The target was Protein enhancer of rudimentary.

Target sequence: MSHTILLVQPGARPETRTYCDYESVNECMEGVCKIYEEHLKRRNPNTPTITYDISQLFDFIDTLIDISCLVYQKSTNTYAPYNKDWIKEKIYVLLRQAAFSPNA

Starting minibinder sequence: QRPGEVALRVRGHTLYFLVGQVPEVAALYNYIIIPEAGEEFARKLSRSTRRELIRIARRNLRRSRDPELRRILREFIRVLEEMQ

This is the structural model for those sequences.
Amino acid sequence: MSHTILLVQPGARPETRTYCDYESVNECMEGVCKIYEEHLKRRNPNTPTITYDISQLFDFIDTLIDISCLVYQKSTNTYAPYNKDWIKEKIYVLLRQAAFSPNA
Amino acid sequence: QRPGEVALRVRGHTLYFLVGQVPEVAALYNYIIIPEAGEEFARKLSRSTRRELIRIARRNLRRSRDPELRRILREFIRVLEEMQ
């Protein structure tokens, strides 16, 4: 389990920048997905289910002024920063694994 | 690195914190990459957390031989002190 700090600036104004922390990278990546899902719920309040493909999520991530995370590395006792592309890759791996489980 | 310290690696710099200093890590990281965002983040912190962030920044300033990091830390300390 690697403590992970997510850093997000959704808009151009510096005061919009915020953080959340998670107990693991996977929980952080799930948190990013939930940010998008809340965005969809806000835009579609009368829709009973929220569905999207990964390209829609990645397009949403690209609309953010900035997104990055700091991941605790127990072996070196350091926080290492990771950028948007790394976050997208981890989300892809997470969602691919979930998709394979029901149909394997 | 002292016992109980955690390092942060950002833009080729290494900065040292104590375990559990999450708001301080986030504030200093943001200041290094996006100074205006780091200032706004720090302004939202409690007075005591900003005081601890000043101590962290001063400790890291004393340890650093990197002129660019030293310049960044001096400026951040100045900004934080004005908020107090």

All structures and outcomes were computed rather than measured, with the effect of each sequence change inferred from the predicted complex.

Step 1 changed alanine 37 to tyrosine in the binder's second helix. The replacement reduced predicted affinity for the target. Ala37 had rested against target Arg17, whereas the tyrosine variant could not be placed reliably on the target. A large aromatic ring probably did not fit where a methyl group had sat. The starting design remained the baseline.

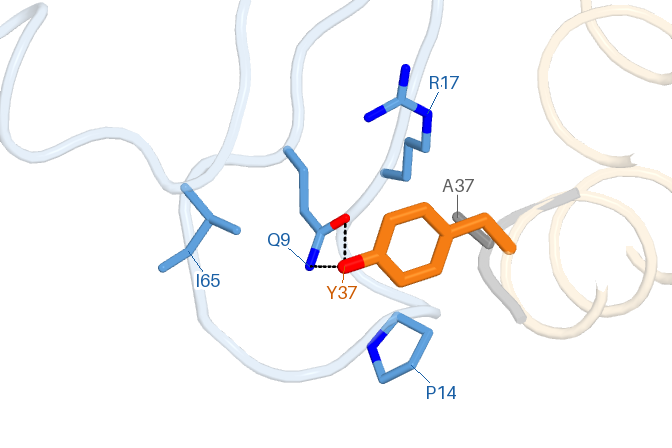
Alanine 37 to tyrosine, with the old side chain in gray, the new one in orange, and target Gln9, Pro14, Arg17 and Ile65 in blue. The close-ups each come from a single predicted structure, whose polar contacts are dashed; some don't hold up in repeat predictions, and the text doesn't count them.

Step 2 combined isoleucine 34 to lysine, in a binder loop, with phenylalanine 41 to glycine, in the second helix. The prediction was a probable impairment of binding. Ile34 had only grazed target Gln9 and Arg17, while Phe41 had packed against target Tyr19. The variant had no dependable binding position. Glycine removed an aromatic surface and may have loosened the helix, and lysine may have been repelled by Arg17, but the effects could not be separated. Neither replacement was kept.

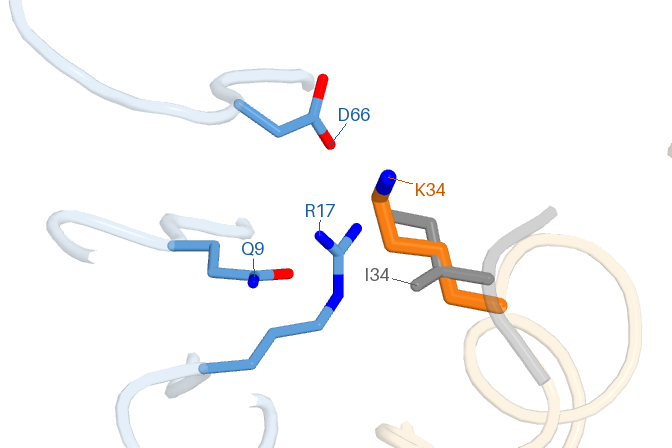
Isoleucine 34 to lysine, with target Gln9, Arg17 and Asp66.

Step 3 changed proline 23 to lysine in the first helix. With this replacement in the binder, predicted affinity fell. Pro23 had made only glancing contact with target Tyr19, yet without it the modelled complex became uncertain. So slight a contact did not explain the result, although the rigid proline may have helped shape the helix. The baseline stood.

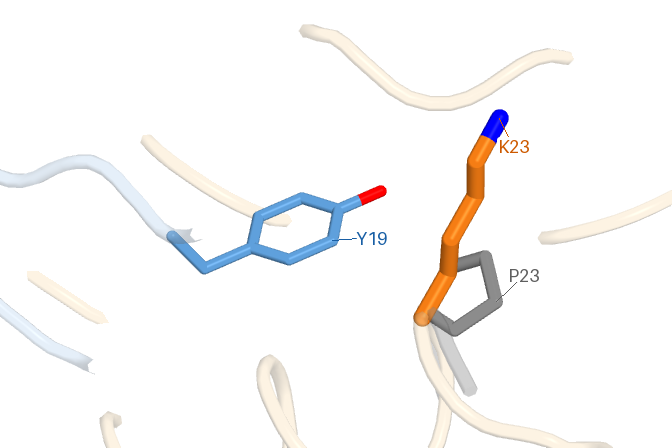
Proline 23 to lysine, with target Tyr19.

Step 4 paired valine 25 to isoleucine, in the first helix, with glutamate 40 to alanine, in the second. Carrying both, the binder was predicted to bind far better than the baseline. Val25 had scarcely reached target Ile5 and Leu70, while the longer Ile25 packed against target Tyr79. Ala40 preserved the packing on target Pro14 and Glu15 without holding a negative charge beside Glu15, and binder Lys44 gained a hydrogen bond to the backbone of target Arg17. Fuller hydrophobic packing and relief of repulsion were both plausible causes, though neither was isolated. The pair entered the baseline.

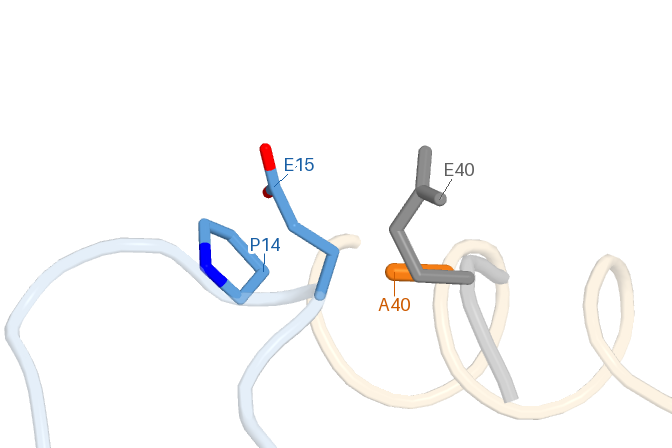
Glutamate 40 to alanine, with target Pro14 and Glu15.

Step 5 changed valine 19 to arginine in a binder loop. Computed binding was weakened relative to the baseline. Val19 had made no lasting contact with the target, and Arg19 formed a hydrogen bond to target Tyr72. The added bond did not account for the decline, and the baseline kept its valine at this step.

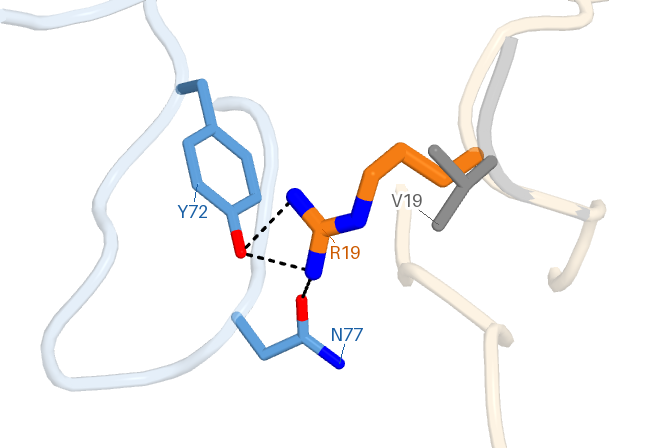
Valine 19 to arginine, with target Tyr72 and Asn77.

Step 6 changed valine 6 to glutamate in the binder's first strand. The replacement greatly reduced predicted affinity. Val6 had nestled against target Tyr72, Asn77 and Tyr79, and no trustworthy arrangement emerged with glutamate. Valine suits both a strand and an aromatic neighbourhood, where a carboxylate would probably be costly to strip of water. The replacement was dropped.

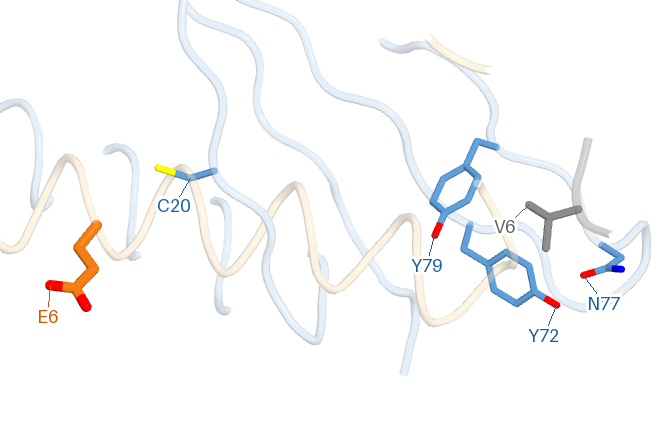
Valine 6 to glutamate, overlaid on the earlier design's pose, with target Tyr72, Asn77 and Tyr79.

Step 7 combined tyrosine 29 to phenylalanine, in the binder's first helix, with alanine 40 to leucine, in the second. The expected effect was a large impairment of binding. Tyr29 had lain against target Leu7, Leu70 and Pro81, and Ala40 against target Pro14 and Glu15. The variant's position on the target was unresolved. Loss of the tyrosine hydroxyl, crowding by leucine, or both could have been responsible. Neither was carried forward.

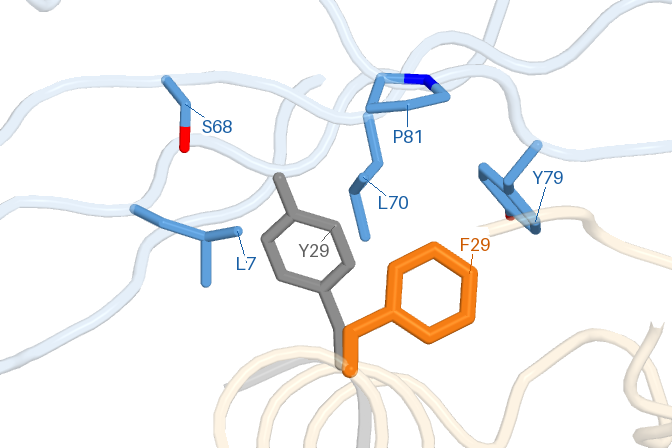
Tyrosine 29 to phenylalanine, overlaid on the earlier design's pose, with target Leu7, Ser68, Leu70 and Pro81.

Step 8 changed alanine 7 to valine in the first strand and tyrosine 29 to histidine in the first helix. With these in the binder, predicted affinity fell steeply. Ala7 had formed backbone hydrogen bonds with target Asn77 and Tyr79 and packed against target Thr78, but the variant gave no reliable complex. Branched valine might have crowded this strand pairing, while the smaller, more polar histidine might have covered target Leu7, Leu70 and Pro81 poorly. The cause stayed ambiguous, and both were discarded.

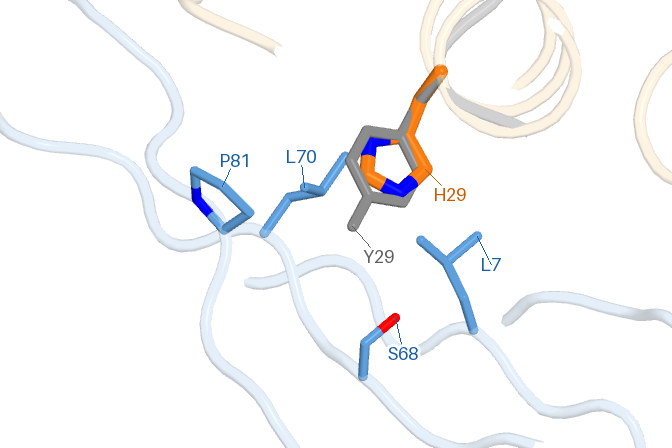
Tyrosine 29 to histidine, overlaid on the earlier design's pose, with target Leu7, Ser68, Leu70 and Pro81.

Step 9 changed alanine 37 to glycine in the second helix. Carrying glycine, the binder was predicted to bind far worse than the baseline. Alanine's packing against target Arg17 gave way to faint contact with that residue and target Pro14, and binder Asn30 also stopped packing against Arg17. Taken with step 1, this suggested that the site needed a small side chain that still supplied some surface and supported the helix. Ala37 stayed.

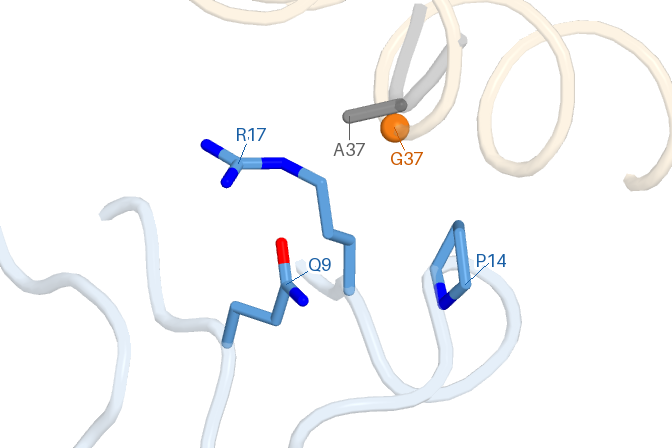
Alanine 37 to glycine, with target Gln9, Pro14 and Arg17.

Step 10 paired valine 22 to alanine, in the binder's first helix, with alanine 37 to tyrosine, in the second. Modelled binding was greatly weakened relative to the baseline. Val22 had packed against target Ile5, Tyr19 and Asp21, and Ala37 against target Arg17, but neither new residue held a contact. The binder shifted, separating its Ala7 from target Thr78 and its Leu8 from target Leu70 and Tyr79. Since Tyr37 alone had been unfavorable, the share due to Ala22 was unknown. The baseline was unchanged.

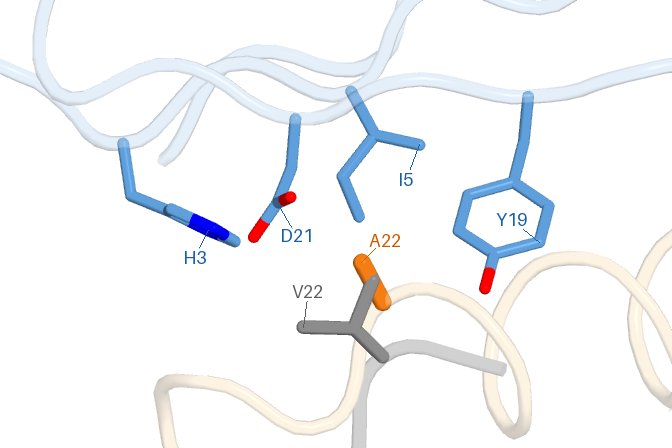
Valine 22 to alanine, with target His3, Ile5, Tyr19 and Asp21.

Step 11 changed isoleucine 34 to aspartate in a binder loop. The replacement greatly enhanced predicted affinity. Ile34 had brushed target Arg17 and Asp34 made no persistent target contact, so direct contacts did not explain the gain. Aspartate may have suited the loop's shape or attracted Arg17 from a distance. Either idea was compatible with the decline in step 2, although lysine had not been tested alone. Asp34 joined the baseline.

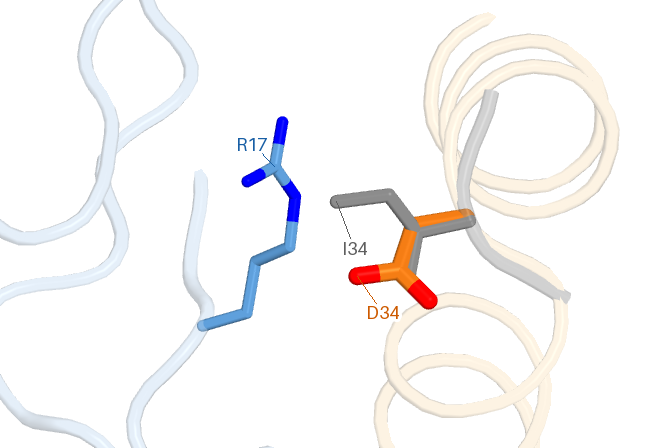
Isoleucine 34 to aspartate, with target Arg17.

Step 12 combined arginine 9 to leucine, in the binder's first strand, with glutamate 36 to tryptophan, in its second helix. The prediction pointed to a severe impairment of binding. Arg9 had leaned on target Thr78 and paired through its backbone with target Tyr79, while Glu36 had sat against target Pro14. The variant could not be positioned with confidence. Both replacements traded a charged side chain for a hydrophobic one, and either might have disturbed the fit. Neither was retained.

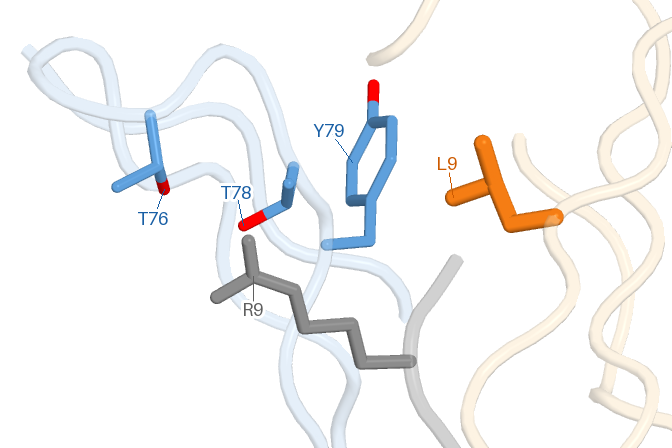
Arginine 9 to leucine, overlaid on the earlier design's pose, with target Thr76, Thr78 and Tyr79.

Step 13 repeated the loop replacement valine 19 to arginine, now on the baseline containing Asp34. With arginine in this binder, predicted affinity rose. Where Val19 had lacked a stable contact, Arg19 hydrogen bonded to target Tyr72 and Asn77. Binder Gln1 also exchanged its bond to the backbone of Asn77 for a different hydrogen bond and packing with that residue. This wider polar network may have explained the contrast with step 5, though how Asp34 could have enabled it was unclear. Arg19 was carried forward.

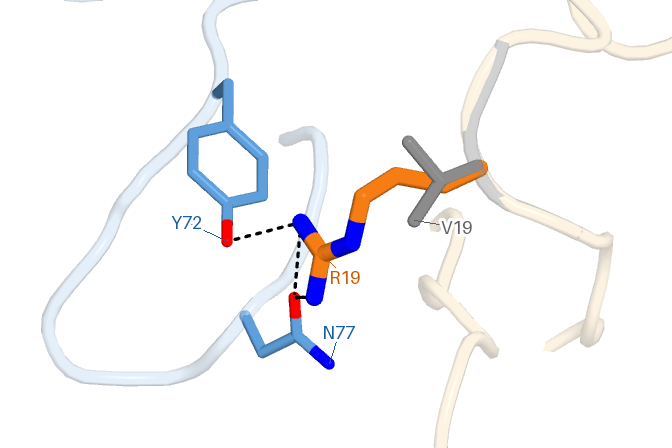
Valine 19 to arginine, with target Tyr72 and Asn77.

Step 14 changed leucine 8 to isoleucine in the first strand. Carrying this isomer, the binder was expected to bind far worse than the baseline. Leu8 had reached both target Leu70 and Tyr79, but Ile8 kept only Tyr79, and binder Gln1 lost its hydrogen bond to target Asn77. Moving the branch closer to the backbone apparently spoiled the fit despite the same size and similar hydrophobicity. Leu8 was kept.

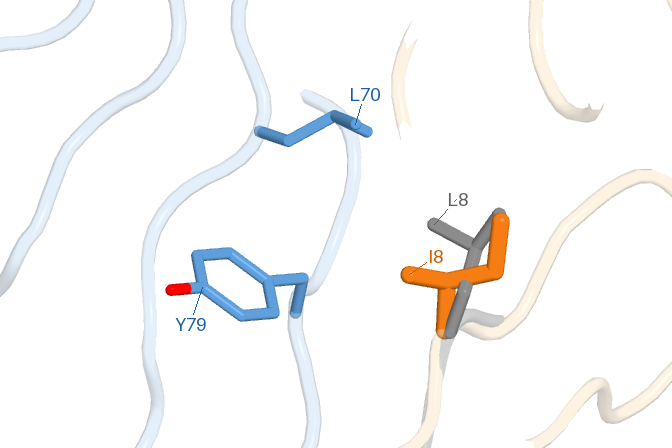
Leucine 8 to isoleucine, with target Leu70 and Tyr79.

Step 15 changed leucine 8 to phenylalanine at the same strand position. Computed binding was much weaker than the baseline's. The ring touched target Leu70 and Tyr19 but left target Tyr79, and the binder moved. Its Gln1 lost both hydrogen bonding and packing with target Asn77, and its Ala7 came away from target Thr78. The ring seemed too bulky for the original arrangement, and the replacement was set aside.

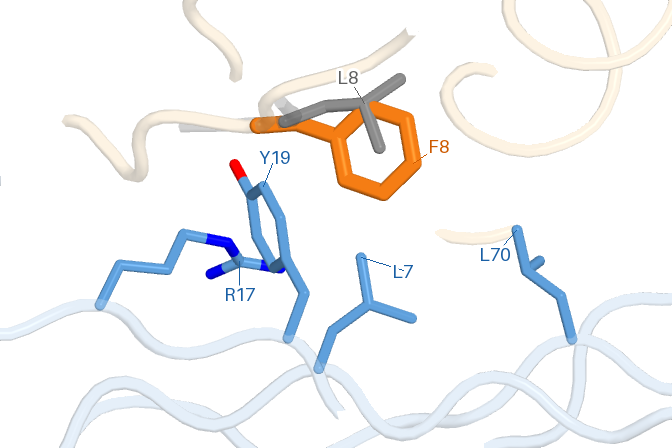
Leucine 8 to phenylalanine, with the old binder overlaid on the new pose beside target Leu7, Arg17, Tyr19 and Leu70.

Step 16 changed alanine 40 to aspartate in the binder's second helix. The replacement sharply reduced predicted affinity. Ala40 had packed against target Pro14 and Glu15, whereas Asp40 packed only against Pro14 and brought a negative charge close to Glu15. Repulsion was the likely reason, consistent with the gain that had accompanied removal of glutamate in step 4. Ala40 remained.

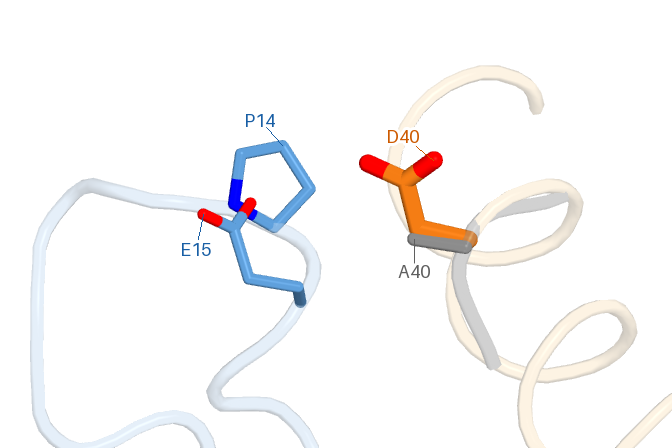
Alanine 40 to aspartate, with target Pro14 and Glu15.

Step 17 changed lysine 44 to glutamate, farther along the same helix. The modelled result was a large impairment of binding. Lys44 had hydrogen bonded to the backbone of target Glu15 and Arg17, and the variant found no convincing placement. Glutamate's carboxylate cannot donate hydrogen bonds to backbone carbonyls, and it may also have been repelled by Glu15. The baseline kept lysine.

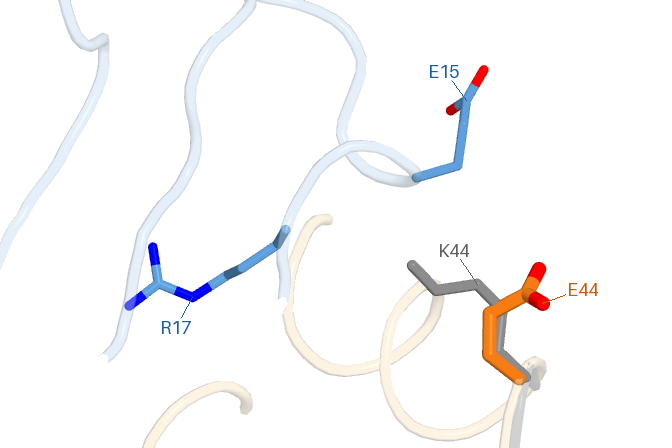
Lysine 44 to glutamate, overlaid on the earlier design's pose, with target Glu15 and Arg17.

Step 18 changed leucine 8 to tyrosine in the first strand. With tyrosine in the binder, predicted affinity dropped sharply. Tyr8 stayed against target Tyr79 but lost target Leu70. The binder shifted, and its Gln1 and Arg19 lost their hydrogen bonds to target Asn77, with Gln1 losing its packing there too. As with isoleucine and phenylalanine, the side chain appeared to lack the shape needed to span Leu70 and Tyr79. Leucine stayed.

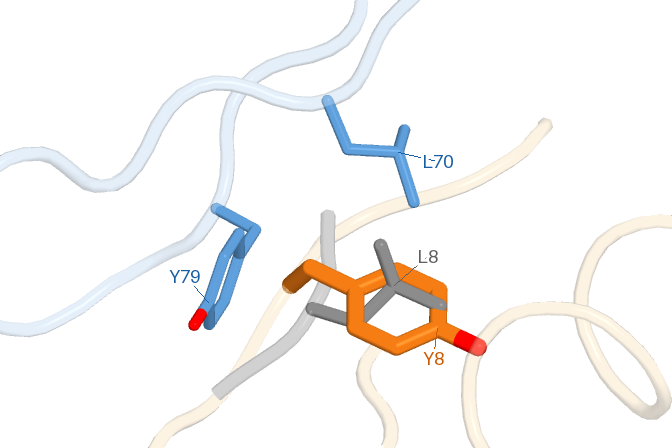
Leucine 8 to tyrosine, with target Leu70 and Tyr79.

Step 19 changed isoleucine 33 to asparagine in the first helix. Carrying asparagine, the binder was predicted to bind about as well as the baseline. Ile33 had only skimmed target Arg17 and Asp66, and Asn33 made no consistent contact. The position seemed peripheral enough to accept a polar residue, although binder Leu8 also lost its packing against target Tyr79 without an evident cost. The baseline was left as it was.

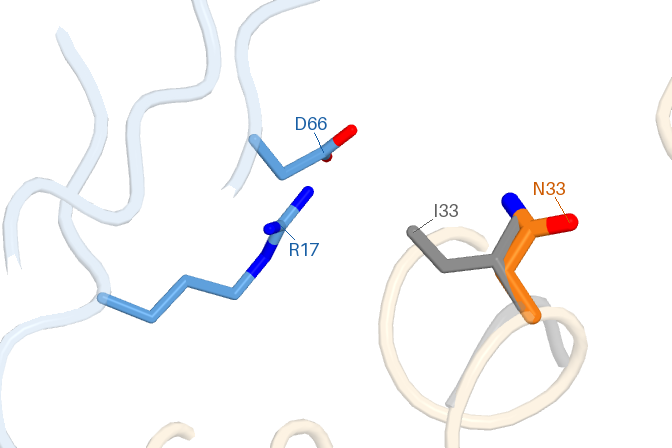
Isoleucine 33 to asparagine, with target Arg17 and Asp66.

The best design overall was the baseline from step 13, which was predicted to bind far better than the start. It carried valine 19 to arginine, valine 25 to isoleucine, isoleucine 34 to aspartate and glutamate 40 to alanine, and its interface was modelled with confidence.

Final sequence: QRPGEVALRVRGHTLYFLRGQVPEIAALYNYIIDPEAGEAFARKLSRSTRRELIRIARRNLRRSRDPELRRILREFIRVLEEMQ

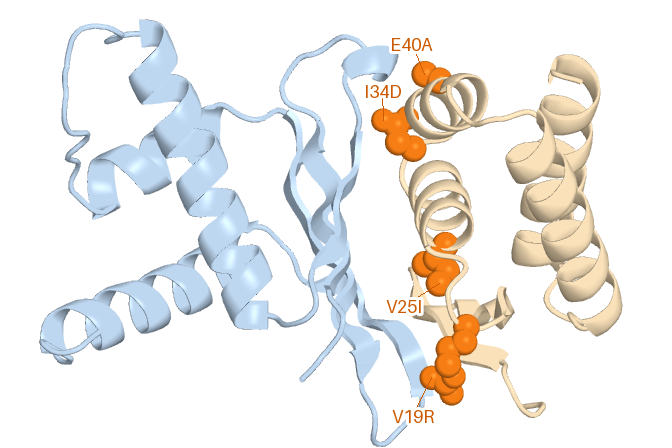
The whole final complex, with the target in pale blue, the binder in pale orange and the side chains that differ from the start as orange spheres.

The predictions favored a binder whose first strand paired with the backbone of target Asn77 and Tyr79 through Ala7 and Arg9. That strand did best with nonpolar Val6 against target Tyr72 and Tyr79, and with leucine at position 8 reaching target Leu70 and Tyr79. Binder Gln1 and Arg19 added hydrogen bonds around target Asn77, though Arg19 helped only once loop position 34 was aspartate.

In the first helix, the favored design laid hydrophobic side chains across the target's sheet. Binder Val22, Ile25 and Ala26 together covered target Ile5, Tyr19 and Tyr79. Binder Tyr29 covered target Leu7, Leu70 and Pro81 while hydrogen bonding to target Ser68, and binder Asn30 bonded to target Arg17. In the second helix, the predictions favored small alanines at positions 37 and 40 and a hydrogen bond donor, Lys44, facing the backbone of target Glu15 and Arg17. Binder Phe41 lay against target Thr18 and Tyr19, though positions 7, 9, 22, 25, 29 and 41 were only ever changed in pairs, leaving their individual needs less certain.

The predictions argued against acidic side chains at binder positions 6, 40 and 44, isoleucine or aromatic rings at 8, glycine or tyrosine at 37, and lysine in place of Pro23. Overall, they favored an intact strand pairing, closely fitted hydrophobic side chains, and no negative charge directly beside target Glu15.